The target was an RNA polymerase sigma-70 region 4 domain-containing protein.

Target sequence: MDGKRKINEIKWLLNKRLYTRSRAETGNPELIIDNIDIERAIKDADLTTEERETLRVHYDIVGGDSVKGGPLASQFETSRIVGLSQQTVSYRLKSAHRKIADVYFREEVGV

Starting antibody Fv, numbered sequentially along VH and along VL: VH: QVQLVQSGAEVAKPGTSVKLSCKASGYTFTDYFIQWVKQRPGQGLEWIGTIYPGTGATGYAQKFQGKATLTADKSSKTVYMHLSSLASEDSAVYYCARGDLHDYLQMKYWGQGTSVTVSS VL: DIVMTQSHLSMSTSLGDPVSITCKASQDIGFMLAWYQQKPGQSPRRLIYSASSRVIGVPDRFTGSGAGTDFTFTISSVQAEDLAVYYCQQYRSSDKTFGGGTKLEIK

In silico complex, binder last:
Amino acid sequence: MDGKRKINEIKWLLNKRLYTRSRAETGNPELIIDNIDIERAIKDADLTTEERETLRVHYDIVGGDSVKGGPLASQFETSRIVGLSQQTVSYRLKSAHRKIADVYFREEVGV
Amino acid sequence: QVQLVQSGAEVAKPGTSVKLSCKASGYTFTDYFIQWVKQRPGQGLEWIGTIYPGTGATGYAQKFQGKATLTADKSSKTVYMHLSSLASEDSAVYYCARGDLHDYLQMKYWGQGTSVTVSS
Amino acid sequence: DIVMTQSHLSMSTSLGDPVSITCKASQDIGFMLAWYQQKPGQSPRRLIYSASSRVIGVPDRFTGSGAGTDFTFTISSVQAEDLAVYYCQQYRSSDKTFGGGTKLEIK
Repeated sequence: MDGKRKINEIKWLLNKRLYTRSRAETGNPELIIDNIDIERAIKDADLTTEERETLRVHYDIVGGDSVKGGPLASQFETSRIVGLSQQTVSYRLKSAHRKIADVYFREEVGV
Repeated sequence: QVQLVQSGAEVAKPGTSVKLSCKASGYTFTDYFIQWVKQRPGQGLEWIGTIYPGTGATGYAQKFQGKATLTADKSSKTVYMHLSSLASEDSAVYYCARGDLHDYLQMKYWGQGTSVTVSS
Repeated sequence: DIVMTQSHLSMSTSLGDPVSITCKASQDIGFMLAWYQQKPGQSPRRLIYSASSRVIGVPDRFTGSGAGTDFTFTISSVQAEDLAVYYCQQYRSSDKTFGGGTKLEIK
């Protein structure tokens, strides 16, 4: 239950990140206060090169899940661009989302 | 151990400004957000804004845009809040707080608060 | 701005009794909600984050539940040291809005 909610939050943050970044129009995405946590989570997640590229295409090029045609259409368009099956894209996105969530929701140990 | 030590109480005249400080210790200063919270006497908590000292990025609640300005000095591990154009409604205790590892985990460690009194 | 409403400004209870404090968001905030305790003369202390996750070191009698717009903070058996004001806070949006607080009085 909590895991599914965490994944959905990561997807929401990833979808929102493109919108927030385009409003800034300039500058480093890390200078946008609302994106610092998700950008650090992407950076610190142990994503493979393939996962990182699939994530980038899906969210930064295709426009994520909330753009035309919903999640299924979005994944199909991502698969066309990266030249992979939709099943492979789905697995890579799922893996990337989980790895990002593991970092994003990690809490500091100690006092 | 994580500590946030805030500057001493301030008494100021209306129309002037004040600069409050929050000195951090016991952790990597540039890796954590510092947030500021206002509490008027006998009233609840209001979120003012946040700063990420690693980049200097800031964000403010809409009602504090133009009222509060956050800056950070990495060498002294200190965050500052400048309050401009002081008025009676600015009389409050101001807290700085450090988040958990990420901002979404909200305010984990709190400073002791700084009282600001604006004489009317 | 997302408005956070705590419907009771104060509540009175007896030692050992359960008490529940509610918090309502004006918009869906998912699970992005924290609960803070502020004892008289002290800085606030975070008790609950992500609606239901207890901060390390917070006693088991403190629980949180809910998602979306309706949230509940419960103390299963009130202790004398639980005299405080309790605040909810949303952090889904950049405005990070607090509720107005609910004062727990113990008789």

All structures and binding effects were computed rather than measured, and may be mistaken.

The first mutant combined VH p.Tyr52Phe/p.Lys108Arg with VL p.Arg92Ser. VH Tyr52 had lain against target Ile36 and hydrogen-bonded to Arg40, while VH Lys108 and VL Arg92 had formed salt bridges with target Glu108 and Glu9, respectively. The mutant was predicted to diminish binding sharply, so the starting design remained the parent. No reliable pose emerged to show which swap was responsible.

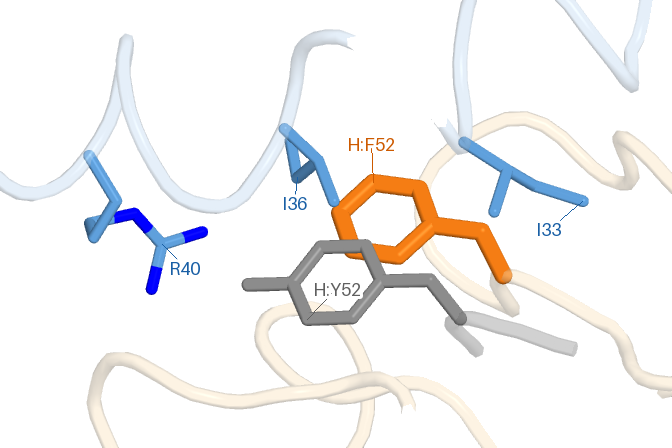
VH p.Tyr52Phe beside target Ile33, Ile36 and Arg40, with the old side chain in gray, the new in orange and target residues in blue. The close-ups each come from a single predicted structure, whose polar contacts are dashed; the discussion ignores those that don't recur across predictions.

VH p.His102Tyr was paired with VL p.Arg92Tyr. The histidine, in CDR-H3, had hydrogen-bonded to target Asp37, Arg40 and the Val103 backbone; the arginine had touched target Glu9 and Trp12. This pair was expected to hurt. Its pose was uncertain, leaving open how either tyrosine sat.

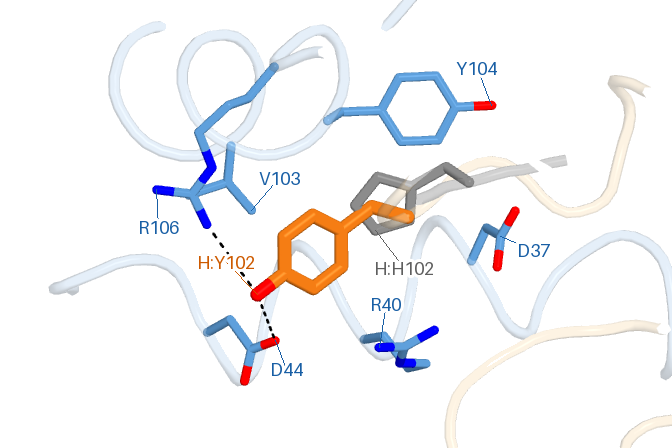
VH p.His102Tyr among target Asp37, Arg40, Asp44, Val103 and Tyr104.

In VH p.Phe33Leu/p.Gly59Thr, the CDR-H1 phenylalanine had covered target Ile33, Ile36 and Asp37, and the glycine had grazed Ile33. The prediction was a severe loss of binding, with no dependable pose. Leucine may have covered this helical surface less fully than a flat ring, or threonine may have crowded it.

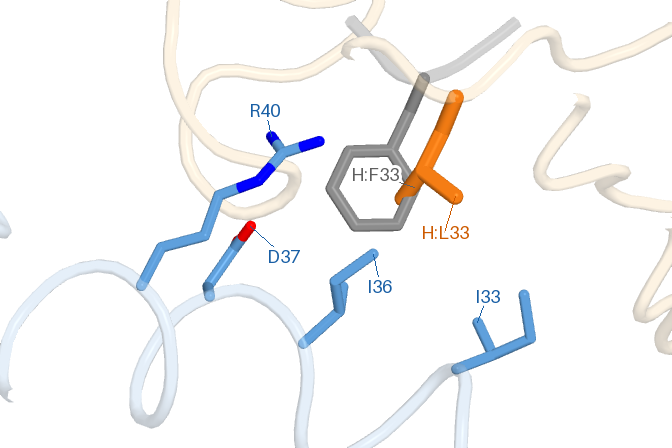
VH p.Phe33Leu facing target Ile33, Ile36, Asp37 and Arg40.

VH p.Ala57Met/p.Tyr104Phe/p.Lys108His altered an alanine resting on target Leu31 and Ile33, a tyrosine bonded to the backbone of target Tyr104 and Phe105, and the lysine paired with target Glu108. These swaps were predicted to be highly damaging. The mutant could not be placed with confidence, but added bulk, a missing hydroxyl and a weakened positive charge were all plausible causes.

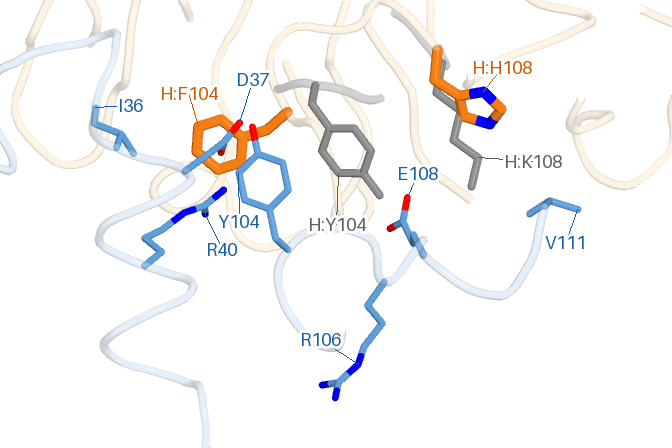
VH p.Tyr104Phe/p.Lys108His laid onto the parent's pose, near target Asp37, Tyr104 and Glu108.

VH p.Thr58Phe/p.His102Asp/p.Tyr104Leu replaced a threonine at the edge of target Ile33 and two CDR-H3 rings that had contacted target Asp37 and Tyr104. Predicted binding fell steeply, and no convincing pose was found. The loop lost two aromatic side chains and gained an acid near target Asp37, either of which could have been costly.

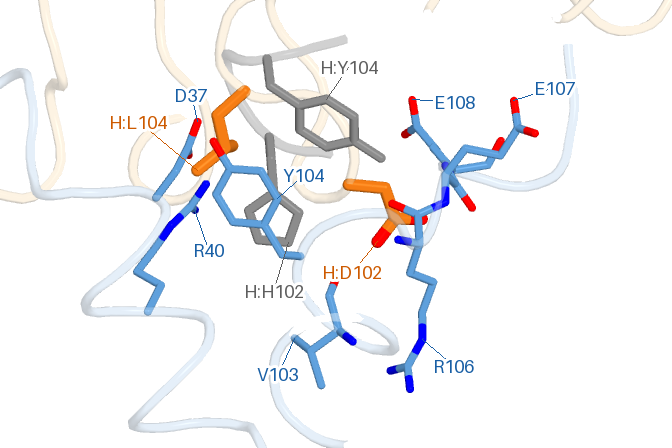
VH p.His102Asp/p.Tyr104Leu superimposed on the parent's pose, near target Asp37, Arg40, Val103 and Tyr104.

The two tyrosine swaps returned in VH p.Asp31Asn/p.His102Tyr with VL p.Arg92Tyr. VH Asp31 had bonded through its backbone to target Arg40. The combination was expected to hurt badly, more than the tyrosines alone, and again lacked a trustworthy pose. Asparagine could in principle keep a backbone bond, so the extra penalty may have reflected the loss of negative charge near target Arg40.

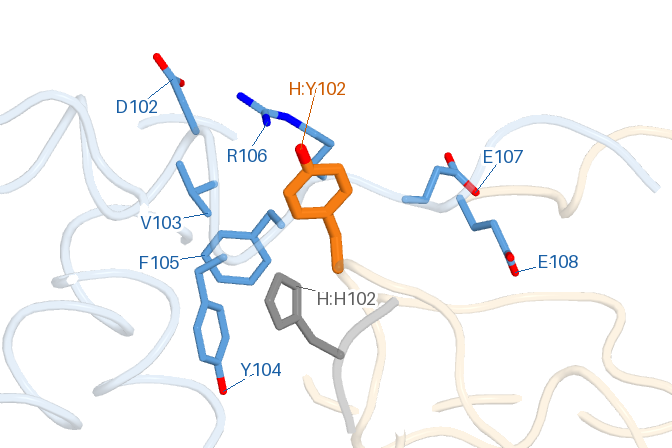
VH p.His102Tyr laid onto the parent's pose, with target residues Asp102 through Glu108.

For VH p.Tyr32Glu/p.Asp100Ser, both original residues had hydrogen-bonded to target Glu108, the aspartate also lying close to the like charges of Glu107 and Glu108. The swaps were predicted to diminish binding greatly. Without a reliable pose, one could only infer that a new glutamate beside this acidic tail outweighed any relief from removing the aspartate.

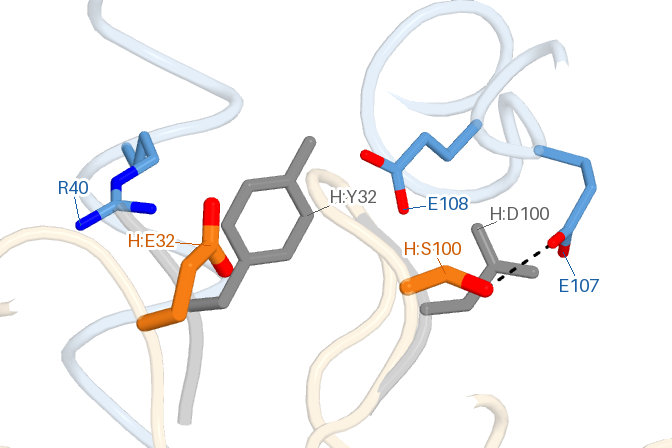
VH p.Tyr32Glu/p.Asp100Ser with target Arg40, Glu107 and Glu108.

VH p.Thr58Leu/p.Asp103Asn changed the threonine bordering target Ile33 and an aspartate whose backbone bonded to target Asp37 despite their matching charges. This mutant was predicted to boost binding and became the parent. VH Asn103 kept the backbone bond and settled against target Tyr104, while VH His102 traded its hydrogen bond to target Asp37 for one to Asp44. VH Leu58 remained peripheral. Relief of repulsion by a neutral residue of similar shape was the likeliest explanation, although neither swap was tested alone.

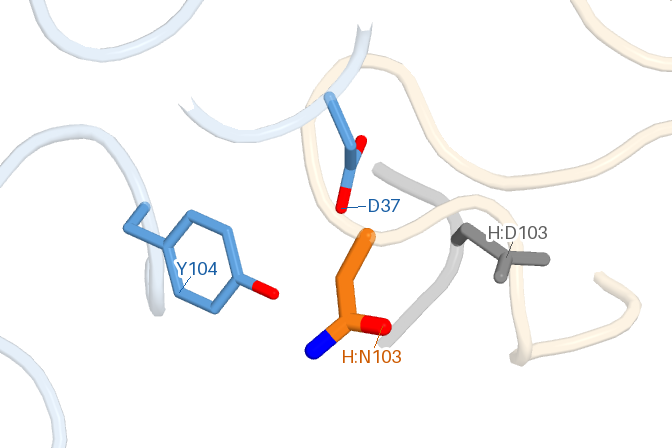
VH p.Asp103Asn next to target Asp37 and Tyr104.

VH p.Tyr32Pro was combined with VL p.Gly30Thr/p.Arg92Ile. The tyrosine had engaged target Glu108, the glycine had brushed Arg5, and the arginine had contacted Glu9 and Trp12. The set was predicted to be tolerated, with essentially no change, and the parent was kept. Proline and threonine made no lasting contact, whereas isoleucine still leaned on target Trp12. Neither the VH Tyr32 bond nor the VL Arg92 salt bridge therefore appeared indispensable here.

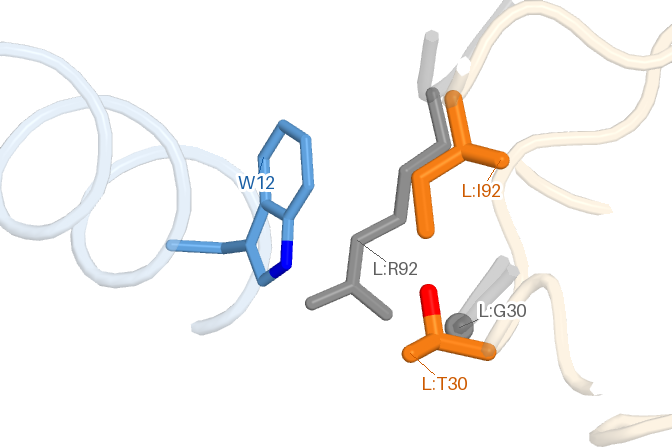
VL p.Gly30Thr/p.Arg92Ile with target Trp12, the parent laid onto the mutant's pose.

The next mutant carried VH p.Leu101Lys/p.His102Tyr and VL p.Phe31Asn. The leucine had touched target Glu108 and bonded through its backbone to Arg40; the histidine had sat among target Arg40, Ala41, Asp44, Val103 and Tyr104; the phenylalanine had rested on target Arg5, Lys6 and Phe105. The swaps were expected to help, and all were carried forward. VH Lys101 kept the backbone bond, VH Tyr102 occupied the same site and bonded to target Asp44, and VL Asn31 formed a hydrogen bond with target Glu9. Fuller packing or a better charge balance may have contributed. Tyrosine at VH 102 was evidently acceptable in this setting, despite its presence in two earlier losses.

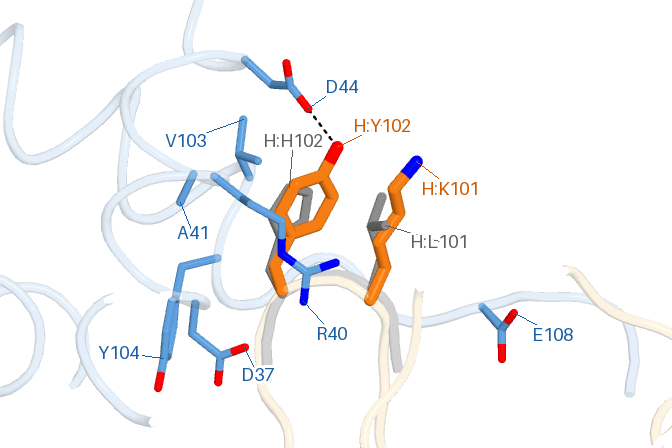
VH p.Leu101Lys/p.His102Tyr amid target Arg40, Ala41, Asp44, Val103, Tyr104 and Glu108.

VH p.Gly54Glu/p.Leu58Thr/p.Asp100Thr involved a glycine without stable contacts, a leucine skimming target Pro29 and Ile33, and the aspartate near target Glu108. It was predicted to be advantageous and replaced the parent. VH Glu54 made no steady contact, the restored VH Thr58 stayed marginal, and VH Thr100 lightly touched target Glu107. The pose shifted: VH Tyr32 regained its bond to target Glu108, VH Arg98 exchanged its salt bridge there for a bond to the target Val111 backbone, and VH Tyr52 lost its bond to target Arg40. Removing another acid from beside a target acid offered a plausible, though unisolated, reason.

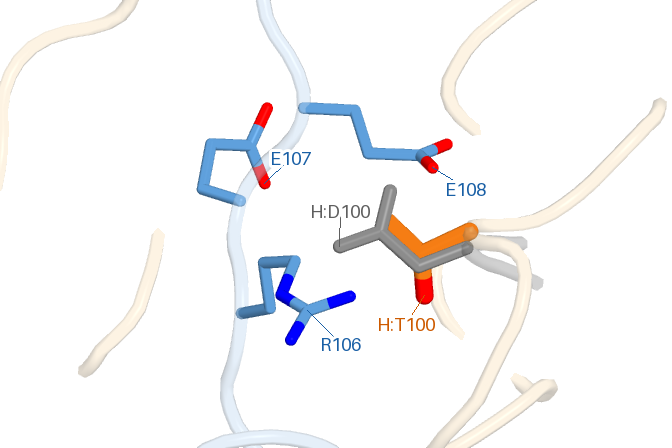
VH p.Asp100Thr alongside target Arg106, Glu107 and Glu108.

In VH p.Tyr32Val/p.Thr58Pro/p.Arg98Trp, the tyrosine and arginine had held the target's tail at Glu108 and Val111, and the threonine had bordered target Pro29 and Ile33. A large drop in binding was predicted, and the pose was unresolved. Because VH 32 had earlier accepted proline, a bulky tryptophan at the base of CDR-H3 or a constrained backbone at VH 58 seemed more likely causes.

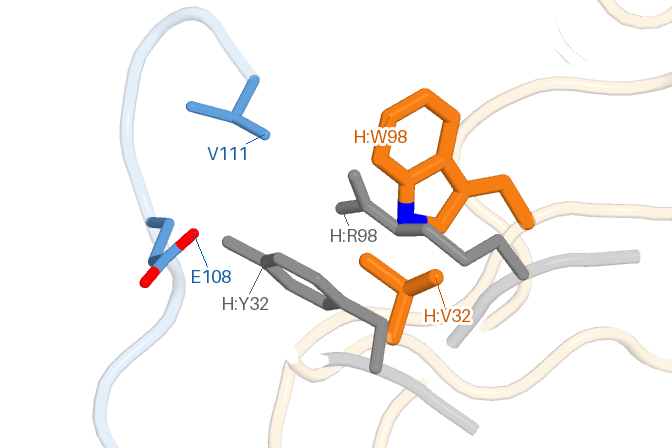
VH p.Tyr32Val/p.Arg98Trp near target Glu108 and Val111.

VH p.Lys101Pro/p.Tyr102Arg replaced the lysine whose backbone bonded to target Arg40 and the tyrosine lodged between target Ala41, Asp44 and Tyr104. The pair was expected to hurt considerably. No credible pose was obtained. Proline may have distorted the loop, and arginine would have put a flexible cation beside target Arg40 in a site previously filled by a ring.

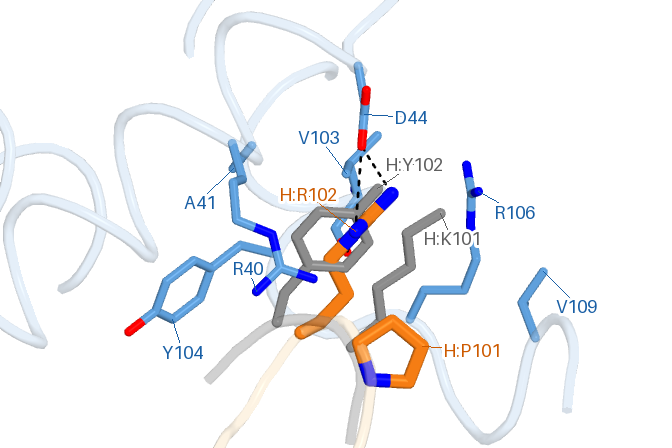
VH p.Lys101Pro/p.Tyr102Arg with target Arg40, Ala41, Asp44, Val103 and Tyr104.

VH p.Lys101Leu/p.Asn103Ser restored the original leucine at the backbone contact with target Arg40 and shortened an asparagine bonded to target Asp37 and Tyr104. It was predicted to diminish binding. VH Leu101 added contacts with target Arg40 and Glu108, but VH Ser103 only grazed target Asp37. Serine was perhaps too short to reach target Tyr104, and losing the lysine's charge may also have mattered.

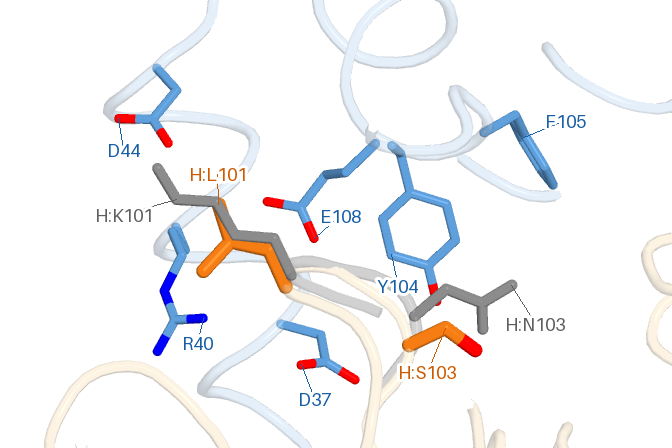
VH p.Lys101Leu/p.Asn103Ser near target Asp37, Arg40, Tyr104 and Glu108.

The CDR-H2 swaps VH p.Thr55Ser/p.Ala57Phe affected residues that had lightly touched target Ile36 and, for the alanine, Ile32 and Ile33. They were predicted to be damaging. The phenylalanine packed against target Ile32 and Ile33, but the serine lost contact, and VH Phe33 and VH Tyr104 drew away from target Asp37 and Asp34, respectively. Extra bulk at the rim may have loosened the center, in keeping with the earlier methionine-containing mutant.

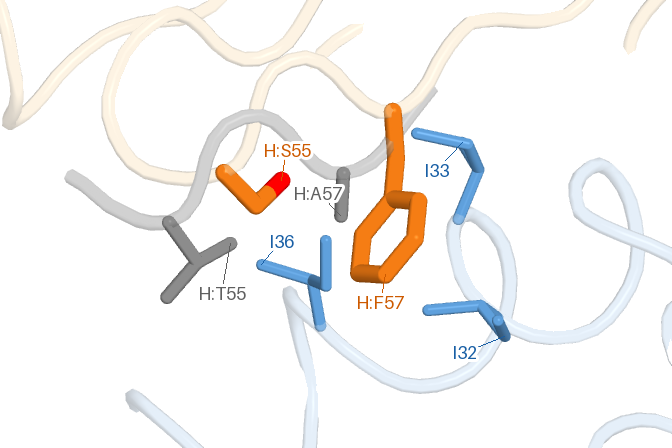
VH p.Thr55Ser/p.Ala57Phe opposite target Ile32, Ile33 and Ile36.

VH p.Arg98Val with VL p.Arg92Trp removed two arginines, one bonded to the target Val111 backbone and the other contacting target Glu9 and Trp12. This mutant was expected to hurt. The tryptophan lay on target Trp12 and bonded through its backbone to Lys16, while the valine made no lasting contact. As the pose moved, VH Lys108 lost its backbone bonds to the target's tail and VH Tyr109 left target Val111. A weaker hold on that tail probably outweighed the new packing.

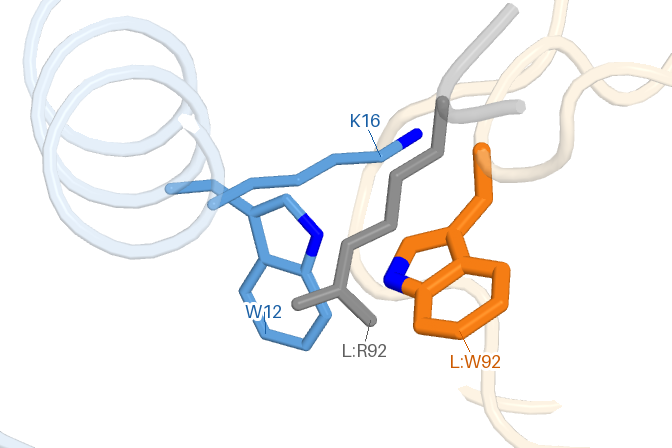
VL p.Arg92Trp with target Trp12 and Lys16, the parent laid onto the mutant's pose.

VH p.Lys101Pro was joined by VL p.Met32Pro/p.Asp95Glu. The lysine's backbone had bonded to target Arg40, the methionine had packed against target Glu9 and Phe105, and the aspartate had skirted target Glu30. The swaps were predicted to diminish binding markedly. VH Pro101 preserved the backbone bond, but neither new VL residue held a contact, and VH Phe33 and VH Tyr104 again lost packing. Loss of the methionine's surface, or proline strain in either loop, could have been responsible.

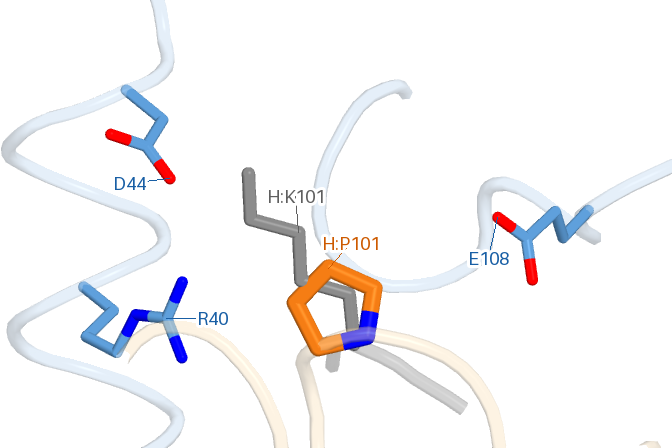
VH p.Lys101Pro near target Arg40, Asp44 and Glu108.

The best design overall carried VH p.Gly54Glu/p.Asp100Thr/p.Leu101Lys/p.His102Tyr/p.Asp103Asn and VL p.Phe31Asn. It was predicted to bind far better than the starting antibody, with a confidently modelled interface.

Its sequence was: VH: QVQLVQSGAEVAKPGTSVKLSCKASGYTFTDYFIQWVKQRPGQGLEWIGTIYPETGATGYAQKFQGKATLTADKSSKTVYMHLSSLASEDSAVYYCARGTKYNYLQMKYWGQGTSVTVSS VL: DIVMTQSHLSMSTSLGDPVSITCKASQDIGNMLAWYQQKPGQSPRRLIYSASSRVIGVPDRFTGSGAGTDFTFTISSVQAEDLAVYYCQQYRSSDKTFGGGTKLEIK

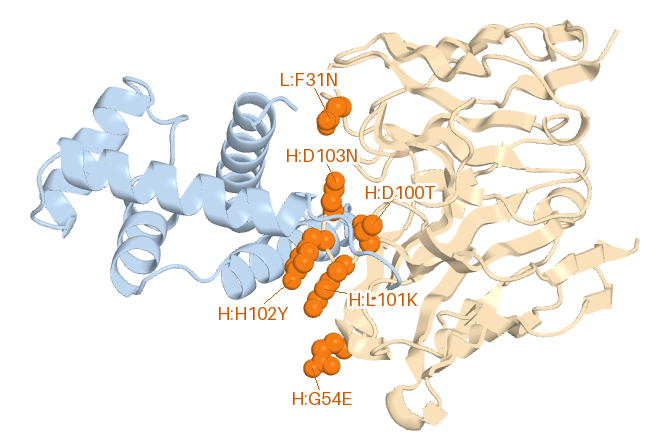
The whole complex, with the target in pale blue, the antibody in pale orange and side chains differing from the start as orange spheres.

The predictions favored aromatic coverage of the target helix running from Ile33 to Asp44. VH Phe33 and Tyr52 covered target Ile36 and Arg40, VH Tyr104 packed along target Ile33, Asp34 and Asp37, and VH Tyr102 filled the site between target Ala41 and Tyr104 while bonding to Asp44. The backbones of VH 31 and 101 held target Arg40. Close to the target's acids, neutral polar residues were preferred, namely asparagine at VH 103 and threonine at VH 100.

The target's acidic tail suited basic partners, with VH Lys108 and VL Arg46 pairing with its Glu107 and VH Arg98 bonding to its Val111 backbone, while VH Tyr32 and Tyr109 packed on that valine. On the other flank, VL Met32 covered target Glu9 and Phe105, VL Asp28 paired with target Arg5, and VL 92 rested on target Trp12, where isoleucine was also tolerated. Because every mutant combined swaps, these preferences remained inferences. The predictions argued against acids facing target Asp37 or Glu108, loss of the central rings or VH Arg98, bulk at VH 57, and proline at VH 101.